Client: What is the target, and how does the starting design sit on it?

Consultant: The target is the addiction module toxin RelE, and the binder is an antibody Fv. Nothing here has been made or assayed; structures and binding effects alike are predictions.

Target: MELESTPVFDKDVKRLDRSERKLLQELLEKIQQQPEAGKPMEHHANVFSKRTEHRRVVYQVKQQEGKILLLLYKNRDEAYEELRKMKL

Starting design: VH: QVQLVQSGGEVKKPGASVKVSCKASGYSFSLYIISWVRQAPGQGLEWMGWIDALEKDTKYAQKVQGRVSMTIDTHTSTANMELRSLRSDDTAVYYCAKTFGFVDSDLLLSALPVWGQGTTVTVSS VL: DVVMTQSPLSLPVTLGQPASISCRSSQSLLSSKGKTGLSWFQQRPGQSPRRLIYKASNRSSGVPDRFSGSGSGTDFTLKISRVEAEDVGVYYCMQSLQTPWTFGGGTKVEIK

Backbone model:
Amino acid sequence: MELESTPVFDKDVKRLDRSERKLLQELLEKIQQQPEAGKPMEHHANVFSKRTEHRRVVYQVKQQEGKILLLLYKNRDEAYEELRKMKL
Amino acid sequence: QVQLVQSGGEVKKPGASVKVSCKASGYSFSLYIISWVRQAPGQGLEWMGWIDALEKDTKYAQKVQGRVSMTIDTHTSTANMELRSLRSDDTAVYYCAKTFGFVDSDLLLSALPVWGQGTTVTVSS
Amino acid sequence: DVVMTQSPLSLPVTLGQPASISCRSSQSLLSSKGKTGLSWFQQRPGQSPRRLIYKASNRSSGVPDRFSGSGSGTDFTLKISRVEAEDVGVYYCMQSLQTPWTFGGGTKVEIK
């Protein structure tokens, strides 16, 4: 399946330092390999998260389109707040 | 869906320079590389190099090293490839293509899912 | 540089029959994490290349299931189970394990 970012995700990752980008890279590789191994997000079908120590990638699996849409890279509280605002 | 739209075809004399632009429409991306691939008439595909959109790091194929410059303008979501000191064997269709991922990442193994329409550059005396 | 060798160079096929294209790399395309950096592209006459297969065997979105990729290490195959008229064009393999990224020489598929 293909990874695709969103403007919000791009903004979230823009200021990461090199070590933080390395962690994100490894997380995205795991998500691409096994998208549904992430934690299902409450109240959102086909939306999952996978975390590092401080942040999580929130993503939507679009099976029929063969893609994984990267929604957010934020801490837990910010991720839930932002996801609640999204019309998925 | 992301689309890559390239600038129009050009005719150049030997020794001149050409600048081909590649504009992304659709979603804004900061985690991609833009590759440039060319194809001489009746020939196969040749990778020329790439630029990382986030870090602006470049890698060039040895054959064009020293003559090529690749840049990205994030305000306009436009990548540019400039090829200097043109020779007749630079006559080709020039493609931009996008790959999601980071330098030195297995994400780049899912290479070149999105291509521009191509820009014909003709170098003739 | 990793050299990519395709065979055959020209492949005339009958509509509805299978087609098979071979690609061989001068060194293994297996990454340190066990992923394969081999993609297949189709270029129809007058068009940009279109990715068919990535990581040796994964079909790109929107690619018909009559296309399949297989192989590992240095030997790879693209198969078309039942050739259709729209499948005419040149097919390229490419490695993206290391720079420079390199393409095979192409295989021209045409209807006989």

Numbering is sequential along each chain. Heavy-chain CDR-H3 lies against the target helix bearing Gln25, Leu28 and Glu29, while CDR-H1 meets target Pro7 through Val13. Light-chain Arg51 and Lys33 form salt bridges with target Glu2 and Glu29, respectively.

Client: What about asparagine in place of heavy-chain Leu107, which packs against target Leu28 and Glu29, and methionine in place of light-chain Tyr54, which touches target Glu2 and hydrogen-bonds to the Met1 backbone?

Consultant: Predicted affinity decreases sharply, and no reliable pose emerges. Losing either the hydrophobic packing or the hydroxyl could be responsible.

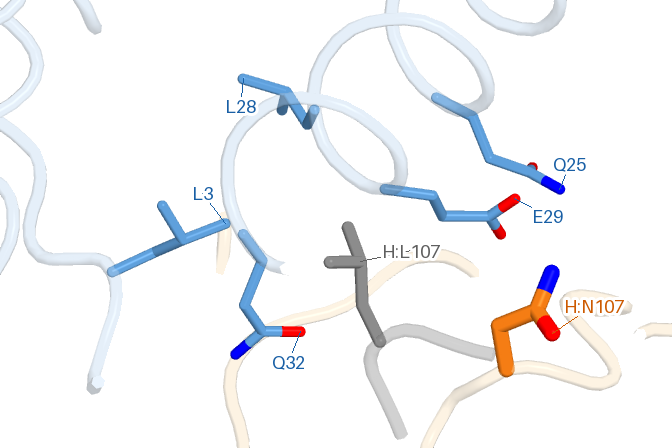
Heavy-chain Asn107 overlaid on the earlier pose near target Leu28 and Glu29, with the old side chain gray, the new orange and target residues blue. These views use one predicted model apiece and draw its polar contacts as dashes; the discussion ignores those that don't recur across predictions.

Client: And heavy-chain arginine in place of Phe100, glycine in place of Ser105 and lysine in place of Ser110? Phe100 contacts target Leu3, Leu28 and Leu70; Ser105 touches Gln25 and hydrogen-bonds to Glu29; Ser110 grazes Glu2 and Gln32.

Consultant: Predicted affinity decreases steeply, leaving the pose uncertain. A charge among those leucines is the likeliest cause, though it is not isolated.

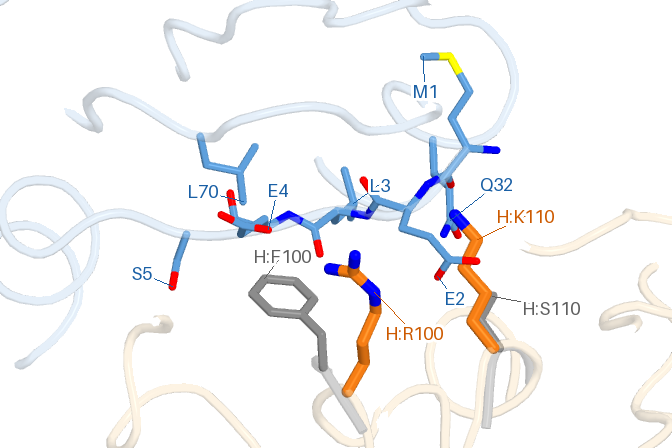
Heavy-chain Arg100 and Lys110 overlaid on the earlier pose near target Leu3, Gln32 and Leu70.

Client: Take heavy-chain alanine in place of Ser30, which contacts target Asp10, and glutamate in place of Asp57, which has no stable contact, plus leucine in place of light-chain Lys35, which brushes target Gln33.

Consultant: Predicted affinity increases, making this the incumbent. Ala30 and Leu35 only skim those same partners and Glu57 gains none, so the contacts offer no explanation.

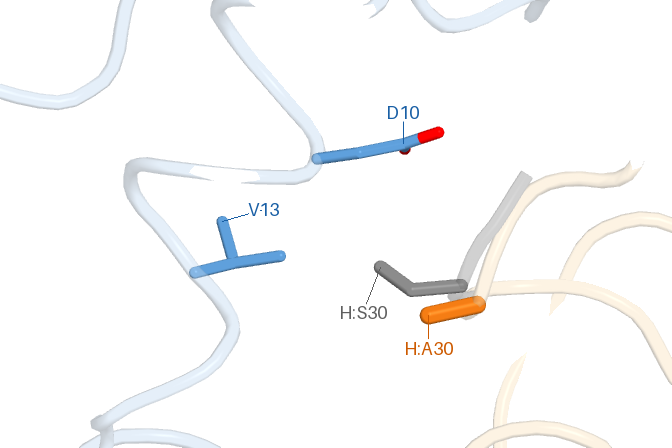
Heavy-chain Ala30 near target Asp10 and Val13.

Client: What of heavy-chain serine in place of Asp104, glutamate in place of Leu107 and leucine in place of Pro113? These respectively graze target Gln25, pack against Leu28, Glu29 and Gln32, and contact Glu2.

Consultant: There is a large decrease in predicted affinity. Leu113 keeps its contact, but Ser104 and Glu107 disengage, and heavy-chain Asp106 loses target Glu29. An acid probably suits this hydrophobic, negatively charged patch poorly.

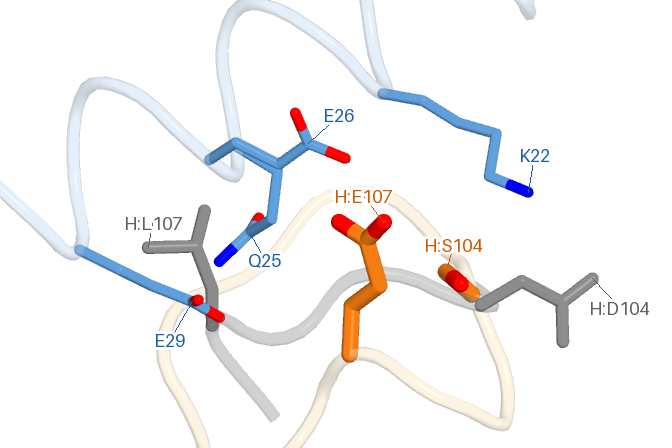
Heavy-chain Glu107 and Ser104 with target Gln25 and Glu29, the old binder overlaid on the new pose.

Client: Consider heavy-chain glycine in place of Ser28 and proline in place of Val103, which lightly touch target Asp10 and Gln25, respectively.

Consultant: Predicted affinity increases, and both carry forward. Gly28 hydrogen-bonds backbone to backbone with target Ser5, and the backbones of heavy-chain Phe29 and Ala30 bond to target Asp10. Glycine may let the loop settle closer, though Pro103, still grazing Gln25, could contribute.

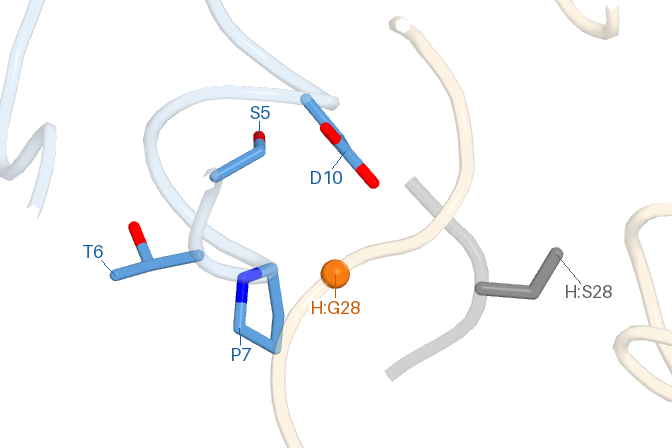
Heavy-chain Gly28 near target Ser5 and Asp10, the old binder overlaid on the new pose.

Client: How about heavy-chain asparagine in place of Tyr32, which hydrogen-bonds to the target Ser5 backbone, and serine in place of Asp52, which lacks a steady partner?

Consultant: The pair joins the incumbent, as predicted affinity increases. Neither new residue holds a contact. Heavy-chain Leu54 gains target Lys14, but other packing is lost, leaving the reason unclear.

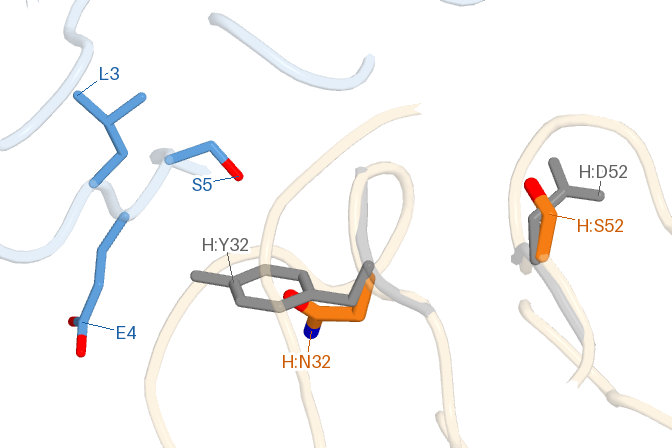
Heavy-chain Asn32 and Ser52 with target Leu3, Glu4 and Ser5.

Client: And leucine in place of heavy-chain Asp106, which packs against target Glu29 and bonds to it through its backbone?

Consultant: Predicted affinity is essentially unchanged, so Asp106 stays. Leucine keeps both interactions, suggesting that the backbone matters more than the side chain.

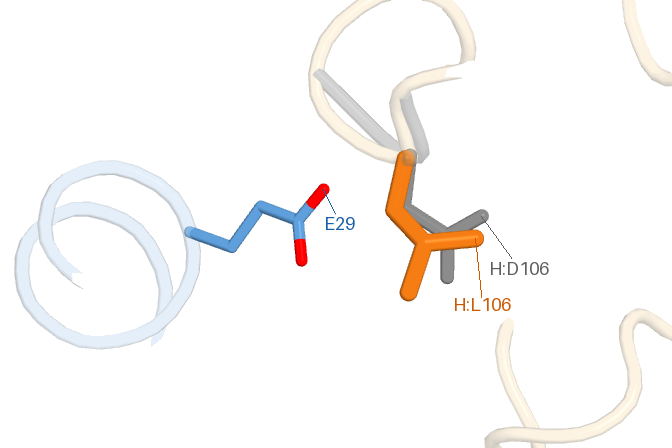
Heavy-chain Leu106 beside target Glu29.

Client: What about heavy-chain arginine in place of Tyr27, tyrosine in place of Phe102 and glycine in place of Ser105? Tyr27 grazes target Ser5, Phe102 contacts Leu24 and Gln25, and Ser105 contacts Gln25.

Consultant: Predicted affinity holds level, and the incumbent stands. Arg27 forms a salt bridge with target Glu4 but approaches Lys62 and Lys67, so attraction and repulsion may cancel. Tyr102 contacts target Arg21 and Gln25, while Gly105 makes little contact.

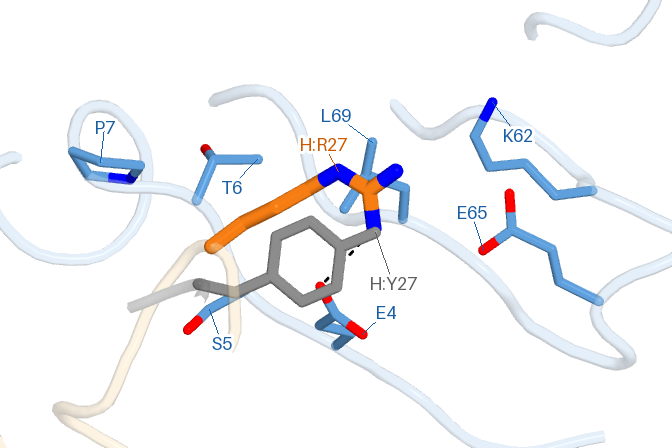
Heavy-chain Arg27 near target Glu4, Lys62 and Leu69.

Client: And glycine in place of heavy-chain Asp104, which skims target Gln25?

Consultant: With predicted affinity about the same, Asp104 remains. Glycine skims Gln25 too, so this side chain seems to contribute little.

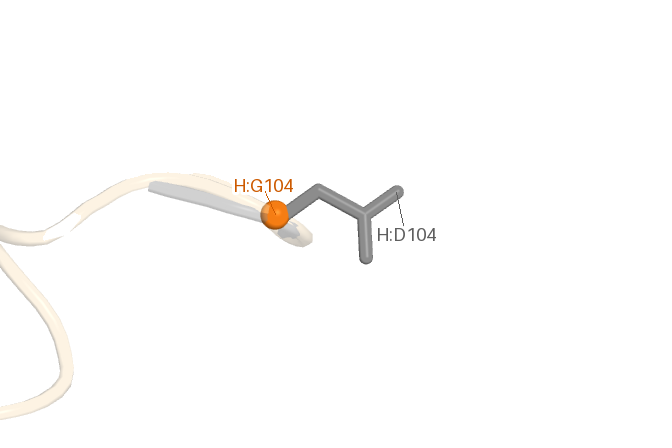
Heavy-chain Gly104, with no target residue close enough to draw.

Client: Take lysine in place of heavy-chain Tyr27, still grazing target Ser5, with light-chain arginine in place of Lys33 and phenylalanine in place of Tyr54. Those two bond to target Glu29 and the Met1 backbone, respectively.

Consultant: Predicted affinity decreases, so none is kept. Arg33 preserves the salt bridge and Lys27 hardly engages. Phe54 lacks the hydroxyl that bonds to Met1, a plausible contributor.

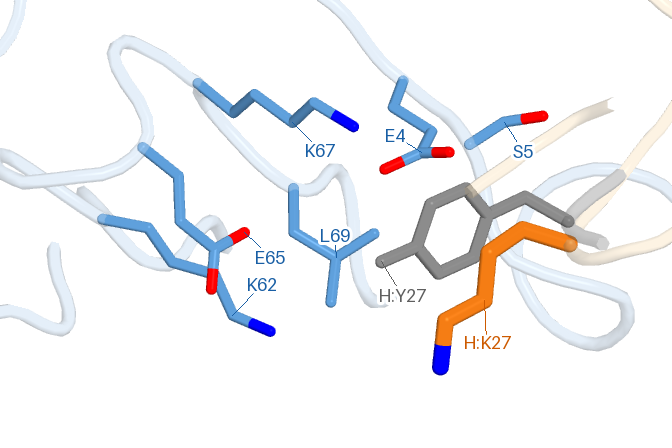
Heavy-chain Lys27 near target Glu4, Ser5 and Lys67.

Client: What of heavy-chain tyrosine in place of Ala30, which packs against and backbone-bonds to target Asp10, and glycine in place of Ser110, which brushes target Glu2 and Gln32?

Consultant: The incumbent stays, with no real change in predicted affinity. Tyr30 packs against target Asp10 and Lys14 but loses the hydrogen bond, perhaps an even trade. Gly110 loses contact.

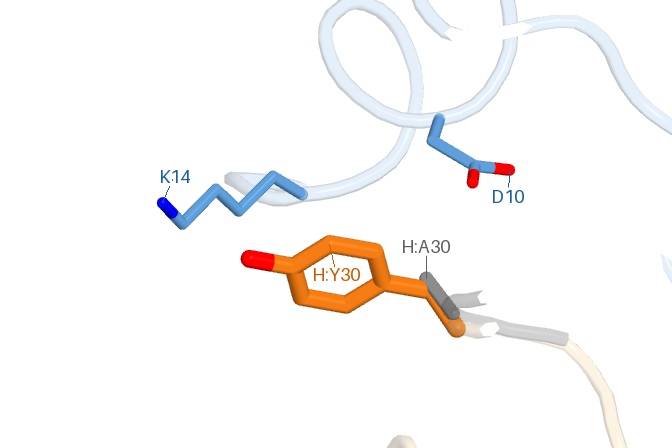
Heavy-chain Tyr30 beside target Asp10 and Lys14.

Client: How about light-chain phenylalanine in place of Lys55, which hydrogen-bonds to target Gln32, and lysine in place of Ser61, which skims target Gln64 through Gly66?

Consultant: Predicted affinity stays level, and neither is adopted. Phe55 packs against Gln32, while Lys61 bonds to the target Gln63 backbone and contacts Glu65 and Gly66. These gains may merely replace the lost bond.

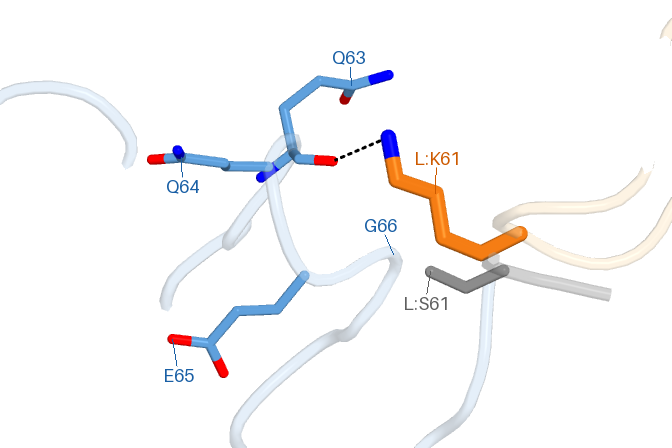
Light-chain Lys61 beside target Gln63 through Gly66.

Client: And alanine in place of heavy-chain Pro103, which grazes target Gln25, with glutamine in place of light-chain Lys55, the partner of target Gln32?

Consultant: Predicted affinity hardly moves, leaving the incumbent intact. Ala103 still grazes Gln25, and Gln55 drops the hydrogen bond, which appears dispensable.

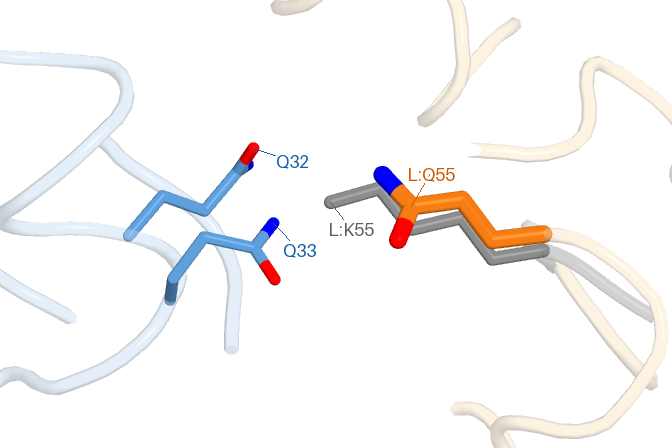
Light-chain Gln55 near target Gln32 and Gln33.

Client: Consider heavy-chain serine in place of Gly28, bonded to target Ser5, and phenylalanine in place of Leu54, against target Lys14 and Arg21, plus arginine in place of light-chain Lys55, bonded to target Gln32.

Consultant: Predicted affinity is comparable, and nothing carries forward. Ser28 bonds to target Asp10 instead, as heavy-chain Ala30 loses that bond. Phe54 contacts target Val13 and Arg21, and Arg55 only brushes Gln32 and Gln33. The exchanges may balance.

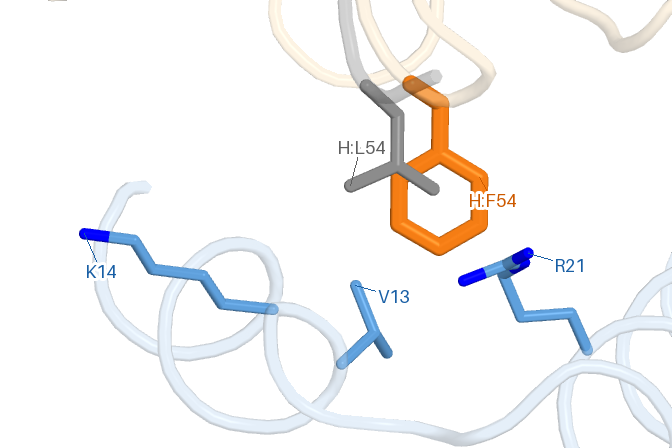
Heavy-chain Phe54 among target Val13, Lys14 and Arg21.

Client: What about heavy-chain tryptophan in place of Tyr27 and valine in place of Phe29, plus arginine in place of light-chain Tyr54? These respectively graze target Ser5, backbone-bond to Asp10 and bond to Met1.

Consultant: Predicted affinity decreases, and the variant is dropped. Trp27 contacts target Pro7, while Arg54 keeps the Met1 bond and adds a salt bridge to target Glu2. Val29 loses the Asp10 bond, so a disturbed CDR-H1 may outweigh those gains.

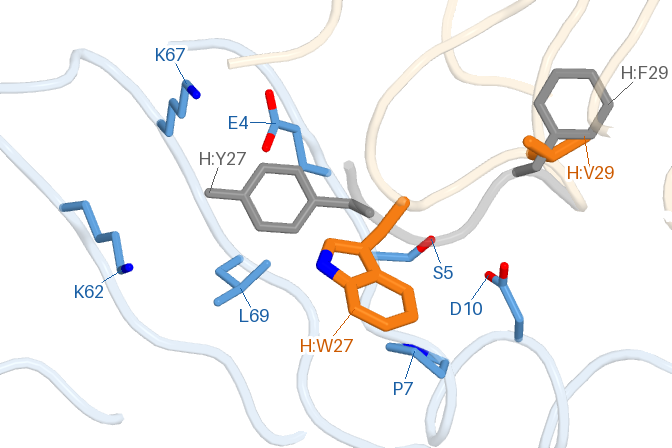
Heavy-chain Trp27 and Val29 near target Pro7 and Asp10.

Client: And valine in place of heavy-chain Leu31, against target Phe9 and Val13, with arginine in place of light-chain Lys33, paired with target Glu29?

Consultant: Predicted affinity is much the same, so the incumbent holds. Val31 retains only Val13. Arg33 pairs with target Glu26 and Glu29 but nears Lys22, possibly offsetting the gain.

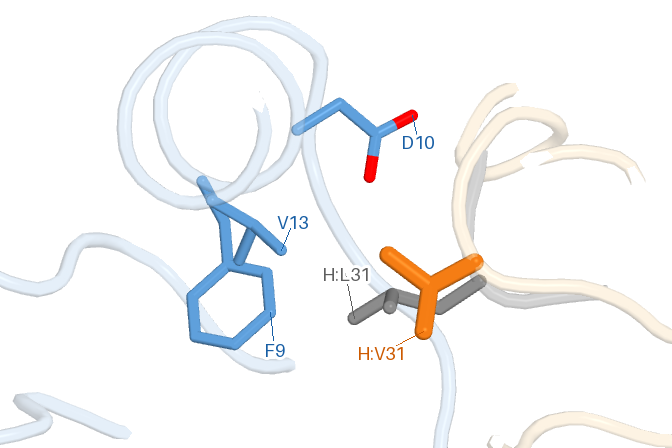
Heavy-chain Val31 near target Phe9 and Val13.

Client: What of serine in place of heavy-chain Thr99, which has no steady target contact?

Consultant: Predicted affinity increases, and serine is kept. It makes no stable contact either, but heavy-chain Lys98 gains a salt bridge to target Glu4, Tyr27 reaches target Lys67, and Phe100 trades target Leu28 for Ser5. The smaller side chain may let its neighbors shift.

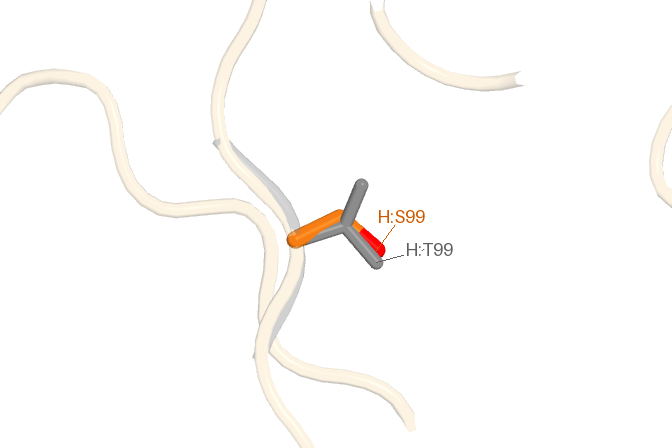
Heavy-chain Ser99, with no target residue close enough to draw.

Client: Which design is best overall?

Consultant: That variant, with a confidently modelled interface and a large increase in predicted affinity over the start. It carries heavy-chain Gly28, Ala30, Asn32, Ser52, Glu57, Ser99 and Pro103, plus light-chain Leu35.

Final design: VH: QVQLVQSGGEVKKPGASVKVSCKASGYGFALNIISWVRQAPGQGLEWMGWISALEKETKYAQKVQGRVSMTIDTHTSTANMELRSLRSDDTAVYYCAKSFGFPDSDLLLSALPVWGQGTTVTVSS VL: DVVMTQSPLSLPVTLGQPASISCRSSQSLLSSKGLTGLSWFQQRPGQSPRRLIYKASNRSSGVPDRFSGSGSGTDFTLKISRVEAEDVGVYYCMQSLQTPWTFGGGTKVEIK

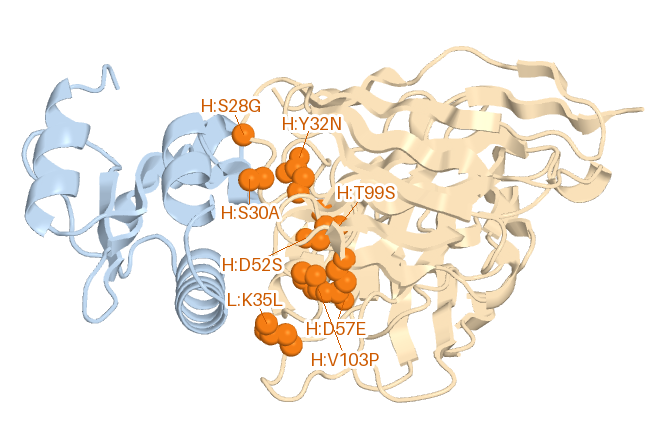
The final complex, target pale blue and binder pale orange, with side chains that differ from the start as orange spheres.

Client: So what does this target want?

Consultant: The predictions favor hydrophobic heavy-chain anchors: Phe100 against target Leu3 and Leu70, Leu107 against target Leu28, and an aromatic at 102 along target Gln25. They favor a CDR-H1 backbone able to bond to target Ser5 and Asp10, and a small residue at heavy-chain 99. Positive side chains at heavy-chain 98 and light-chain 51 and 33 meet target Glu4, Glu2 and Glu29, respectively. Heavy-chain 104 and 106 and light-chain 55 appear tolerant.

They disfavor charge at heavy-chain 100, polar residues at heavy-chain 107 and replacing light-chain Tyr54, although each of those changes comes with other mutations.